Side-chain swaps in a nanobody directed at a Streptomyces NAD(P)-binding domain-containing protein

The surface covered by the nanobody was a largely hydrophobic β-strand, with its neighboring helices and loops, in an NAD(P)-binding domain-containing protein from Streptomyces. The sequence used may represent a single domain of that protein. All structures were computed, and every effect on binding was inferred from those models rather than measured.

Target sequence: MERIGIIGVGEIGRAVVEGLSDGVEEPPEIHLSPRGARTAAELAGRYPNVRARAGNQDVVDGSDVVIVAVRPQDRAEALDALLVGLGRPGRPS

Starting nanobody (VHH) sequence: QVQLVESGGGLVQPGGSLRLSCAASGFISSNETMGWFRQDPGKEREFVAALYLSSGSTAYADSVKGRFTISRDNAKNTLYLQMNNPKPEDTAVYYCARMPRGYVGDYEILIIYWGQGTQVTVSS

Predicted complex (target, then binder):
Amino acid sequence: MERIGIIGVGEIGRAVVEGLSDGVEEPPEIHLSPRGARTAAELAGRYPNVRARAGNQDVVDGSDVVIVAVRPQDRAEALDALLVGLGRPGRPS
Amino acid sequence: QVQLVESGGGLVQPGGSLRLSCAASGFISSNETMGWFRQDPGKEREFVAALYLSSGSTAYADSVKGRFTISRDNAKNTLYLQMNNPKPEDTAVYYCARMPRGYVGDYEILIIYWGQGTQVTVSS
Repeated sequence: MERIGIIGVGEIGRAVVEGLSDGVEEPPEIHLSPRGARTAAELAGRYPNVRARAGNQDVVDGSDVVIVAVRPQDRAEALDALLVGLGRPGRPS
Repeated sequence: QVQLVESGGGLVQPGGSLRLSCAASGFISSNETMGWFRQDPGKEREFVAALYLSSGSTAYADSVKGRFTISRDNAKNTLYLQMNNPKPEDTAVYYCARMPRGYVGDYEILIIYWGQGTQVTVSS
């Protein structure tokens, strides 16, 4: 079973979860970051393969593949700044 | 389909050097970024270095700038991390990564695939 992590749960993260889960017989295990908590909780309640995690570290540690959605305003940041932010509590995306 | 296999880890003394290798099977597009991450047990996985394949540009975490060098051998499809003057705080499992990019509307999607990791221990 493939384990997929999603950091930056919003419209893009929702679409990815729904695309991987709706009507799928063996959907992957999906771990959602705590950023966007209302969306994460809604999706975890809707899909049994989806878990909302306490922190980004839990998402990274539980996943074989991690998907990060980068907002347009964050494009000017170096890749290392975005990935360092994966473990920082309270950093907005 | 694409597999990343790290090698070259081990025990190294402070001030020495060590070279990590990451052999990639399969084709990797020039639009991807490849890189190295590291993680201590119980700590967060952190960025170390990246190589932007289209331009050859590199990026490094501040903690390793001037000491570590990322490079690639295109003929062998192999990514390297040269670790010079390592310090005890560099002790970690080092992961090779490939990071294809995608776009949905204005959002950039970064997908990160990891290797299995190779342990580097810098003796005190």

Residues were numbered sequentially along each chain, not by an antibody scheme. In the starting model, the binder's CDR3 lay along the target strand, with Glu108, Leu110 and Ile112 forming backbone hydrogen bonds to the target's Val70, Val68 and Val66, respectively. Binder residues Val104 and Tyr107 rested on the target's Ile12, while framework residues Gln39, Arg45 and Phe47 met the target's Asp61, Val60 and Leu83. Each mutant was made from the best design so far and compared with it.

1. When E108F was applied, contact with the target was predicted to strengthen, and the swap was kept. Glu108 in CDR3 had offered only its backbone hydrogen bond to the target's Val70. Phe108 preserved this and also packed against the target's Arg75, whose long side chain can lie along an aromatic ring. The binder shifted, its Met99 reaching the target's Leu86 and its Tyr103 hydrogen-bonding to Arg75, while its Glu44 and Phe47 left the target's Gly87 and Leu83. The gain may therefore have reflected both the ring and the repositioning.

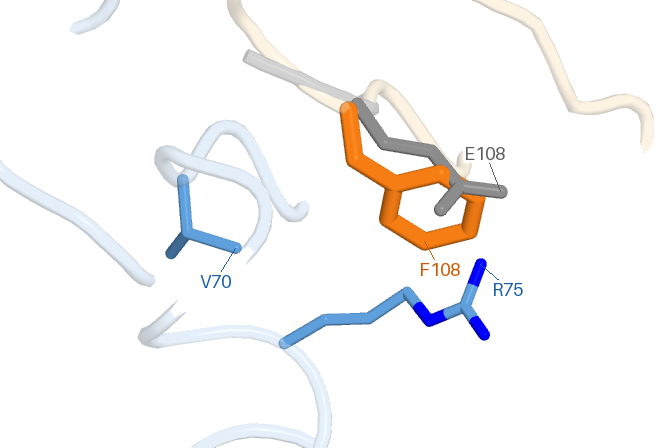
E108F beside target residues Val70 and Arg75, with the old side chain in gray, the new one in orange and the target's residues in blue. Each close-up shows one of several predicted models, with close polar atoms joined by dashes; the text goes by what most predictions agree on, which may be fewer bonds.

2. In the models, the R101P mutant looked like a far worse binder than the best design so far. Arg101 in CDR3 had no consistent contact with the target, yet with proline the complex could not be predicted reliably. Lost contacts did not explain this; proline may have restricted a backbone shape that the loop needed.

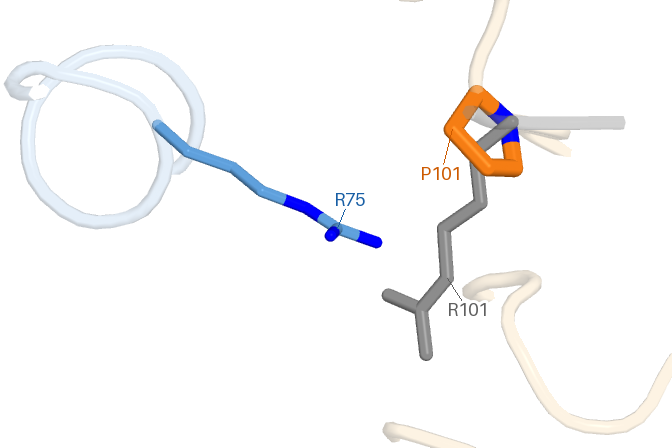
R101P, shown with the target's Arg75.

3. Introduced together, Y103D/I111E were a large setback for predicted binding, and no reliable complex emerged. In CDR3, Tyr103 had hydrogen-bonded to the target's Arg75, and Ile111 had rested on the target's Ile67. A carboxylate against that nonpolar strand residue was a plausible cause, although this mutant could not separate the two swaps.

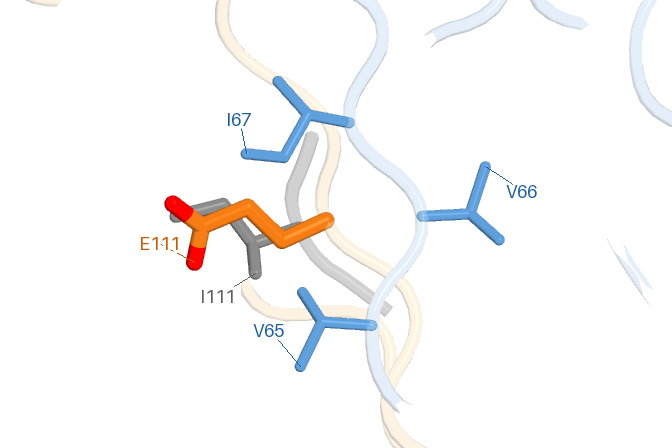
I111E beside target residues Val65, Val66 and Ile67.

4. The I111V mutant brought neither gain nor loss in predicted binding and was not kept. Valine, also β-branched and nonpolar, maintained the contact with the target's Ile67, suggesting that the extra carbon of isoleucine was dispensable. Elsewhere, binder Ile112 gained contact with the target's Leu83, and binder Tyr103 lost its hydrogen bond to the target's Arg75.

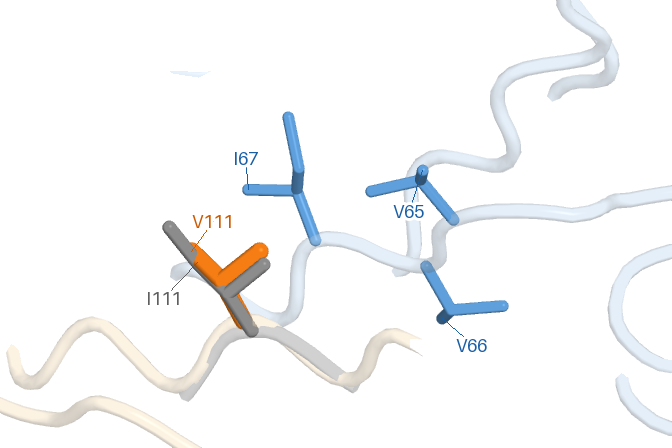
I111V beside target residues Val65, Val66 and Ile67.

5. D106E, within CDR3, had an essentially neutral influence on modelled binding, so aspartate stayed. Asp106 had only grazed the target's Arg71 and Pro72, whereas the longer glutamate formed a salt bridge with Arg71, and binder Phe108 added packing on the target's Val70. The new charge pair may have earned little more than it cost in lost hydration and flexibility.

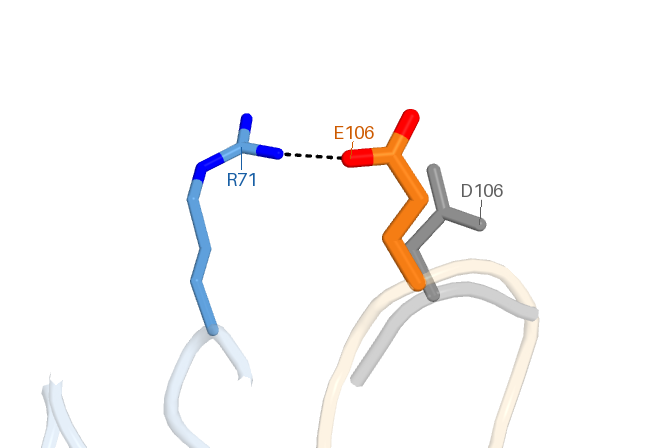
D106E beside the target's Arg71.

6. With M99F applied, the interface was expected to weaken. Met99 in CDR3 had packed against the target's Leu86, but phenylalanine only brushed the target's Leu83, which also lost contact with the binder's framework Phe37. New packing of binder Phe108 and Ile112 on the target's Val70 and Leu82 did not compensate. The rigid ring was probably too bulky for this position.

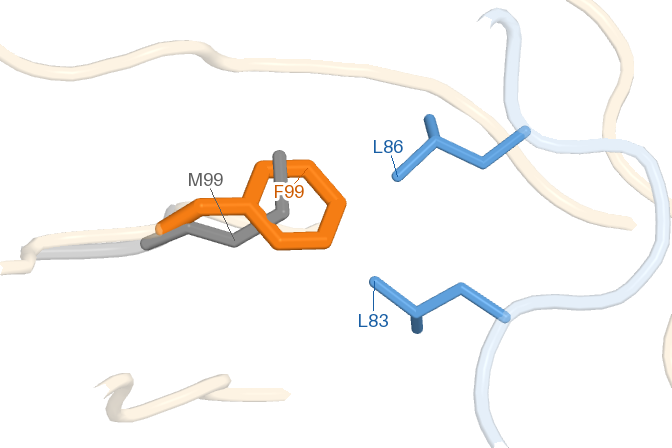
M99F near target residues Leu83 and Leu86.

7. The I109Q mutant was predicted to bind worse than the best design so far. Ile109 in CDR3 had sat against the target's Ala69, while glutamine made only glancing contact with the target's Ile67, Val68 and Ala69. Binder Phe37 again parted from the target's Leu83. A flexible polar amide appeared to be a poor substitute for a branched hydrocarbon on this nonpolar stretch.

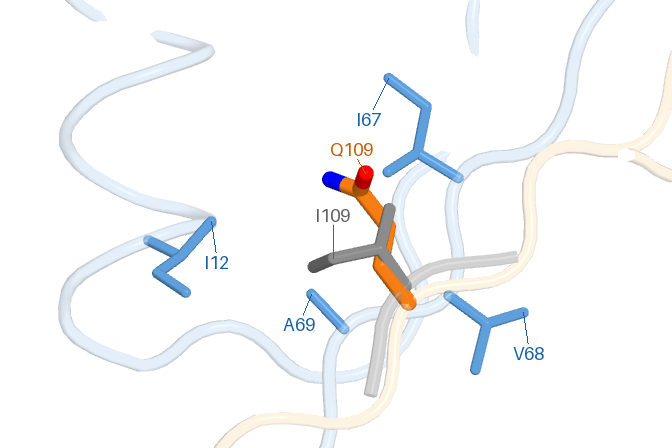
I109Q among target residues Ile12, Ile67, Val68 and Ala69.

8. Introduced into this binder, F108Q was a severe setback for computed binding. Phe108 had combined a backbone bond to the target's Val70 with packing on the target's Arg75, and with glutamine no dependable binding arrangement was found. Since glutamine could have made the same backbone bond, the result pointed to the ring, in agreement with the earlier advantage of phenylalanine over glutamate.

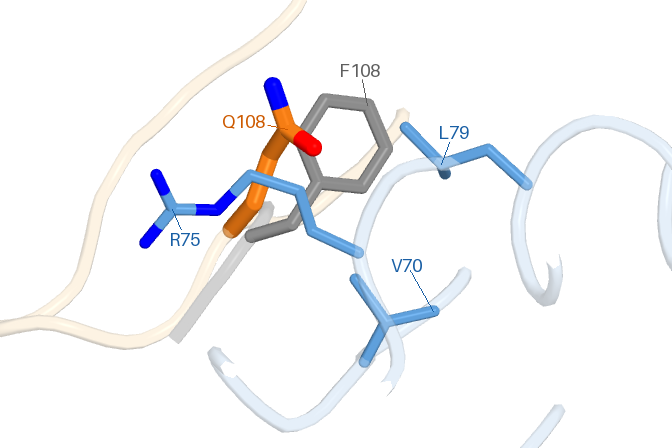
F108Q near target residues Val70, Arg75 and Leu79.

9. The Y103E mutant showed no predicted gain or loss and was set aside. The hydrogen bond from Tyr103 to the target's Arg75 disappeared, and glutamate found no lasting partner despite its complementary charge. Binder Tyr107 gained a hydrogen bond to the backbone of the target's Glu11. Tolerance of an acid at position 103 made I111E the likelier cause of the loss in mutant 3.

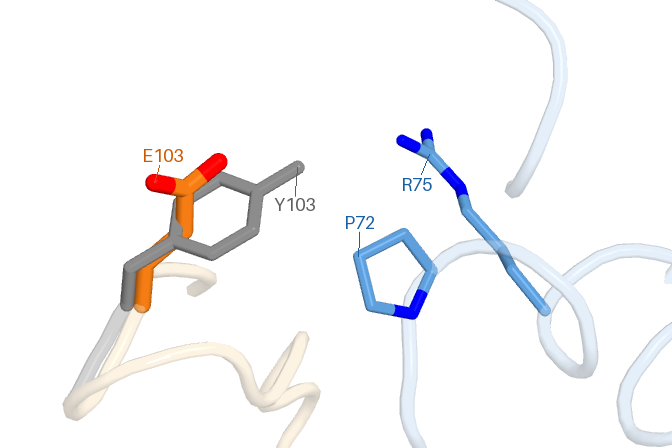
Y103E near target residues Pro72 and Arg75.

10. S57D/P100T, in CDR2 and CDR3 respectively, favored binding in the prediction, and both swaps were carried forward. Binder Ser57 had made no regular contact, but Asp57 formed a salt bridge with Arg91 in the target's C-terminal loop. Neither proline nor threonine at position 100 engaged the target steadily, and binder Ile112 gained packing on the target's Leu83. The salt bridge was the most visible explanation, but a change in CDR3 flexibility could also have contributed.

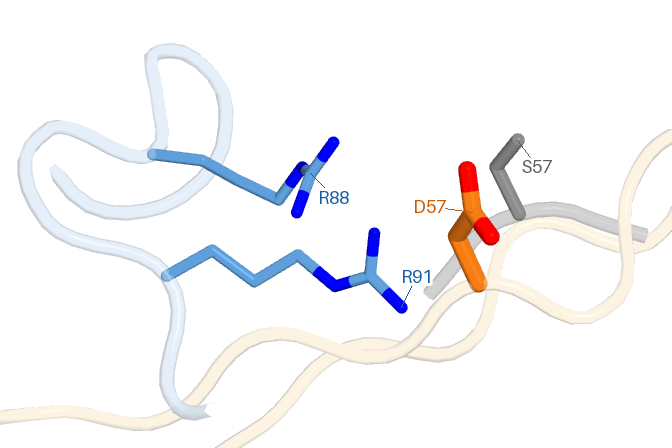
S57D beside target residues Arg88 and Arg91.

11. When Y52S/I112P was applied, binding was predicted to weaken sharply, and the binder could no longer be placed with confidence. Tyr52 in CDR2 had lightly touched the target's Leu86. Ile112 in CDR3 had bonded to the backbone of the target's Val66 and packed on its Leu83. Proline lacks an amide hydrogen and fits poorly into paired strands, making I112P the stronger suspect, though neither swap was tested alone.

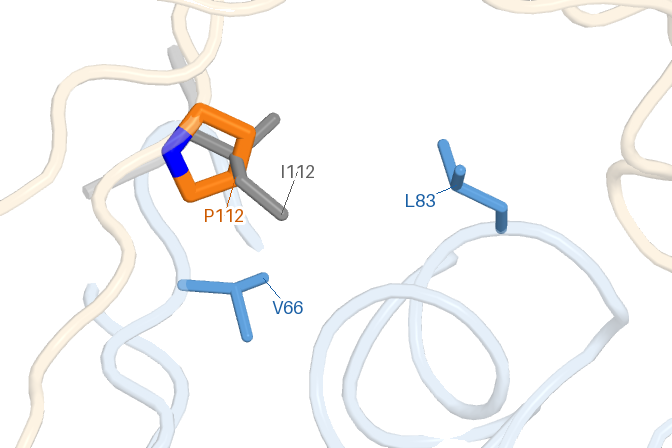
I112P beside target residues Val66 and Leu83.

12. The M99G mutant looked, by computation, like a far better binder than the best design so far, and replaced it. By this stage Met99 only skimmed the target's Leu86, as did glycine, so the differences lay elsewhere. Binder Thr33 settled onto Leu86, binder Phe37 moved from the target's Leu83 to its Leu82, and binder Arg45 gained a backbone hydrogen bond to the target's Gln57. Removing the side chain probably let the surrounding residues sit closer to the target, consistent with the penalty for phenylalanine here.

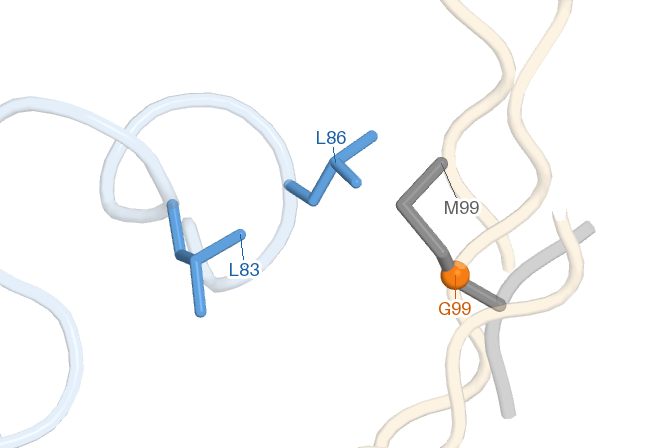
M99G near target residues Leu83 and Leu86.

13. Introduced into CDR1, T33I was a major setback for predicted binding. Isoleucine packed on the target's Leu86 just as threonine had, but the salt bridge between binder Asp57 and the target's Arg91 was lost. The larger side chain may have disturbed the seating of the target's C-terminal loop, although the contacts did not show how.

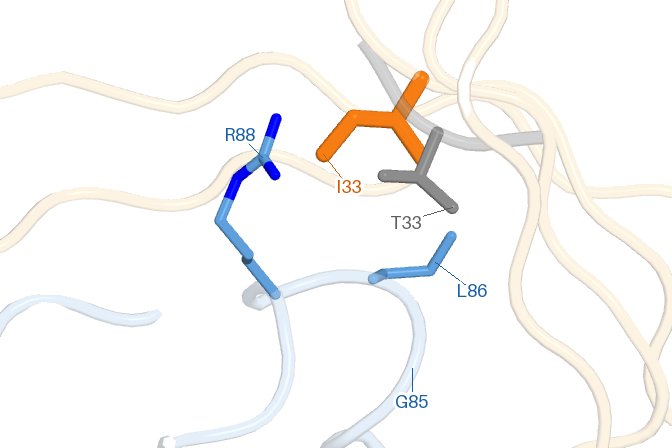
T33I beside target residues Gly85, Leu86 and Arg88.

14. The D57S/F108G mutant was dropped, with far worse binding expected. Binder Ser57 gave up the salt bridge to the target's Arg91. Gly108 retained the backbone bond to the target's Val70 but lost the ring's packing on the target's Arg75 and Leu79. The binder moved, bringing its Phe47 and Tyr52 onto the target's Val84 and Asp80, while its Thr33 and Phe37 left the target's Leu86 and Phe37 also left Leu82. Two apparent anchors had been removed at once, so their shares of the loss were unknown.

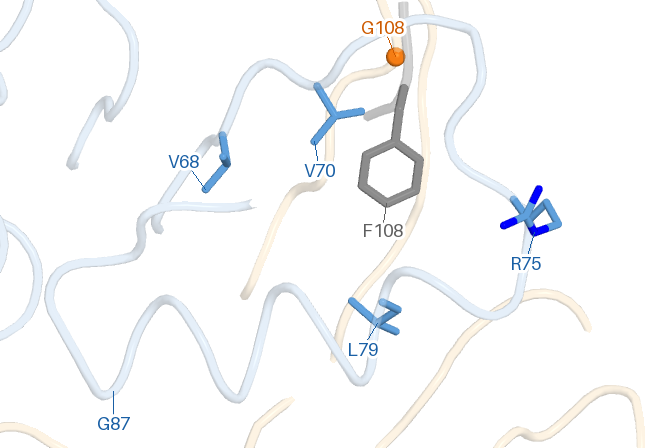
F108G among target residues Val68, Val70, Arg75, Leu79 and Gly87.

15. G99F, within CDR3, strongly disfavored modelled binding. Glycine had lain lightly against the target's Leu86, whereas phenylalanine made no stable contact and the binder was displaced. Binder Thr33 and Phe37 lost their packing on the target's Leu86 and Leu82, and binder Tyr52 lost its hydrogen bond to the backbone of the target's Gly85. Only binder Phe108 gained, packing on the target's Val70. The order of glycine, then methionine, then phenylalanine suggested that bulk here obstructed neighboring contacts.

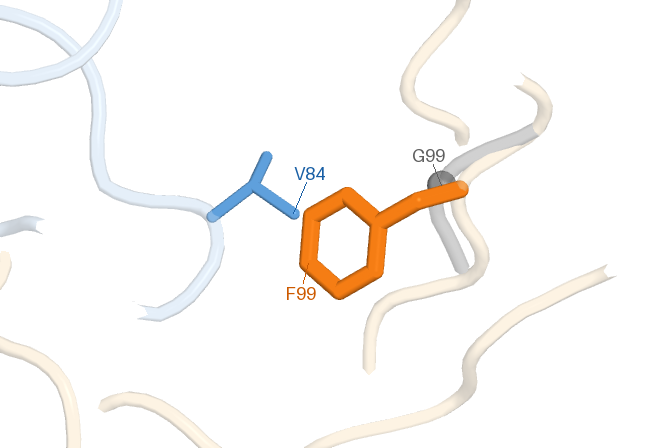
G99F, shown with the target's Val84.

16. On applying T33I/Y107F, contact with the target was predicted to weaken greatly. Ile33 still met the target's Leu86. Phe107 kept the packing on the target's Ile12, Val70 and Arg71 but, lacking a hydroxyl, lost the hydrogen bond to the backbone of the target's Glu11. Binder Asp57 again separated from the target's Arg91, and binder Arg101 left the target's Gly87 and Arg88, while framework Trp114 gained packing on the target's Asp64. Because T33I alone had caused a large predicted loss, the value of the hydroxyl remained unresolved.

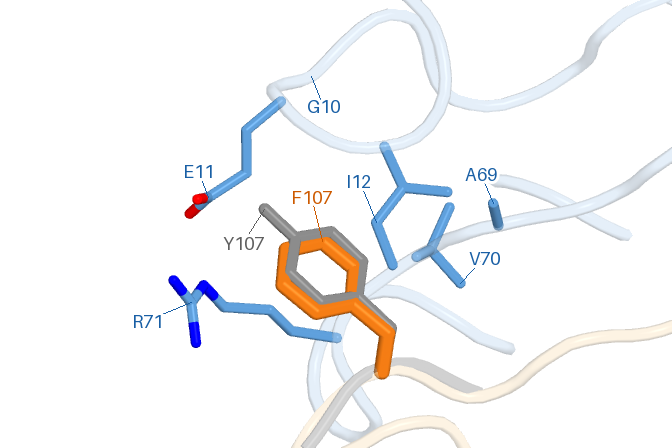
Y107F among target residues Gly10, Glu11, Ile12, Ala69, Val70 and Arg71.

17. The Y103N mutant appeared in the models to be neither a better nor a worse binder than the best design so far, and was not adopted. Tyr103 now made only marginal contact with the target's Pro72 and Arg75, and asparagine made none consistently. Binder Phe108 picked up the target's Val68. As with glutamate, the result suggested that this side chain contributed little.

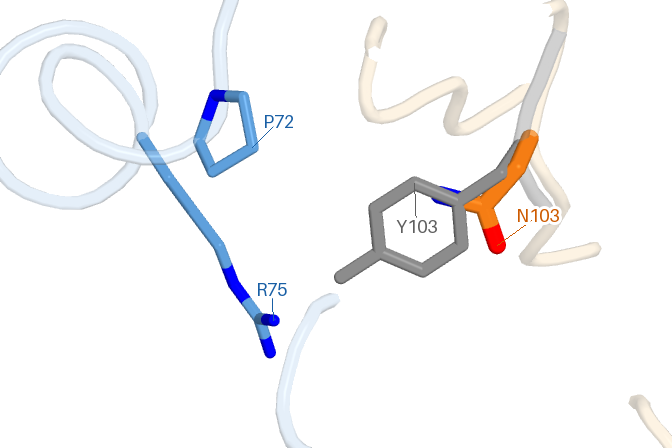
Y103N near target residues Pro72 and Arg75.

18. Introduced into CDR2, D57Y was a setback for predicted binding and was discarded. Tyrosine packed against the target's Arg91 in place of the salt bridge, and binder Tyr52 gained contact with the target's Gly90. This arginine seemed better served by an opposite charge than by a ring, which supported a role for Asp57 in the gain of mutant 10.

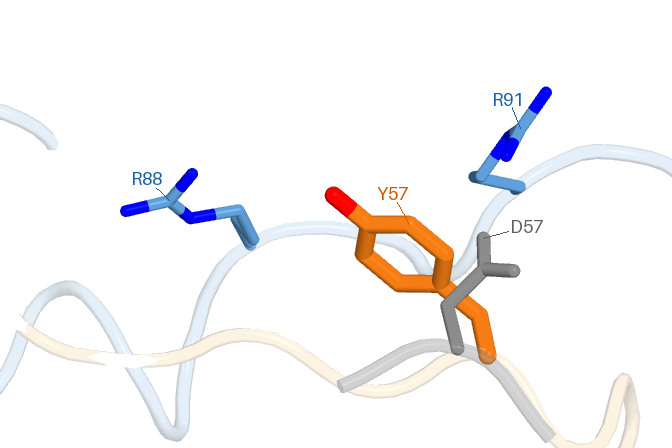
D57Y beside target residues Arg88 and Arg91.

The best design overall was mutant 12, carrying S57D/M99G/P100T/E108F. It was predicted to bind far better than the starting nanobody, and its interface was modelled with confidence.

Final nanobody sequence: QVQLVESGGGLVQPGGSLRLSCAASGFISSNETMGWFRQDPGKEREFVAALYLSSGDTAYADSVKGRFTISRDNAKNTLYLQMNNPKPEDTAVYYCARGTRGYVGDYFILIIYWGQGTQVTVSS

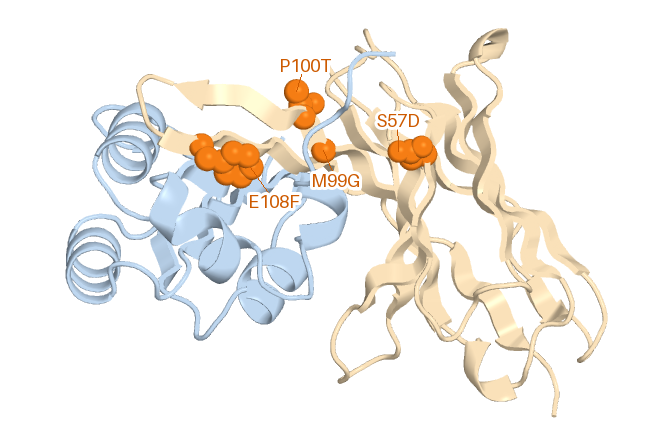
The whole final complex, with the target in pale blue, the binder in pale orange and the side chains that differ from the start as orange spheres.

Overall, the predictions favored a binder whose CDR3 paired with the target's strand, through backbone bonds from positions 108, 110 and 112 to the target's Val70, Val68 and Val66. Along this segment they favored phenylalanine at 108, against the target's Arg75 and Leu79, and branched nonpolar residues at 109 and 111, against the target's Ala69 and Ile67. Binder Tyr107 covered the target's Ile12, and the framework's Phe37, Arg45 and Trp114 covered the target's Leu82, Val60 and Leu83.

Around the target's Leu86, the models preferred small binder side chains: glycine at 99, and threonine over isoleucine at 33. They also favored aspartate at binder position 57, opposite the target's Arg91. Binder position 103 tolerated polar swaps, and lengthening the acid at 106 brought no benefit. The predictions argued against bulk at 99 or 33, glutamine at 108 or 109, and proline at 101. Less certainly, because each was tested only alongside another swap, they argued against a charge at 111 and proline at 112.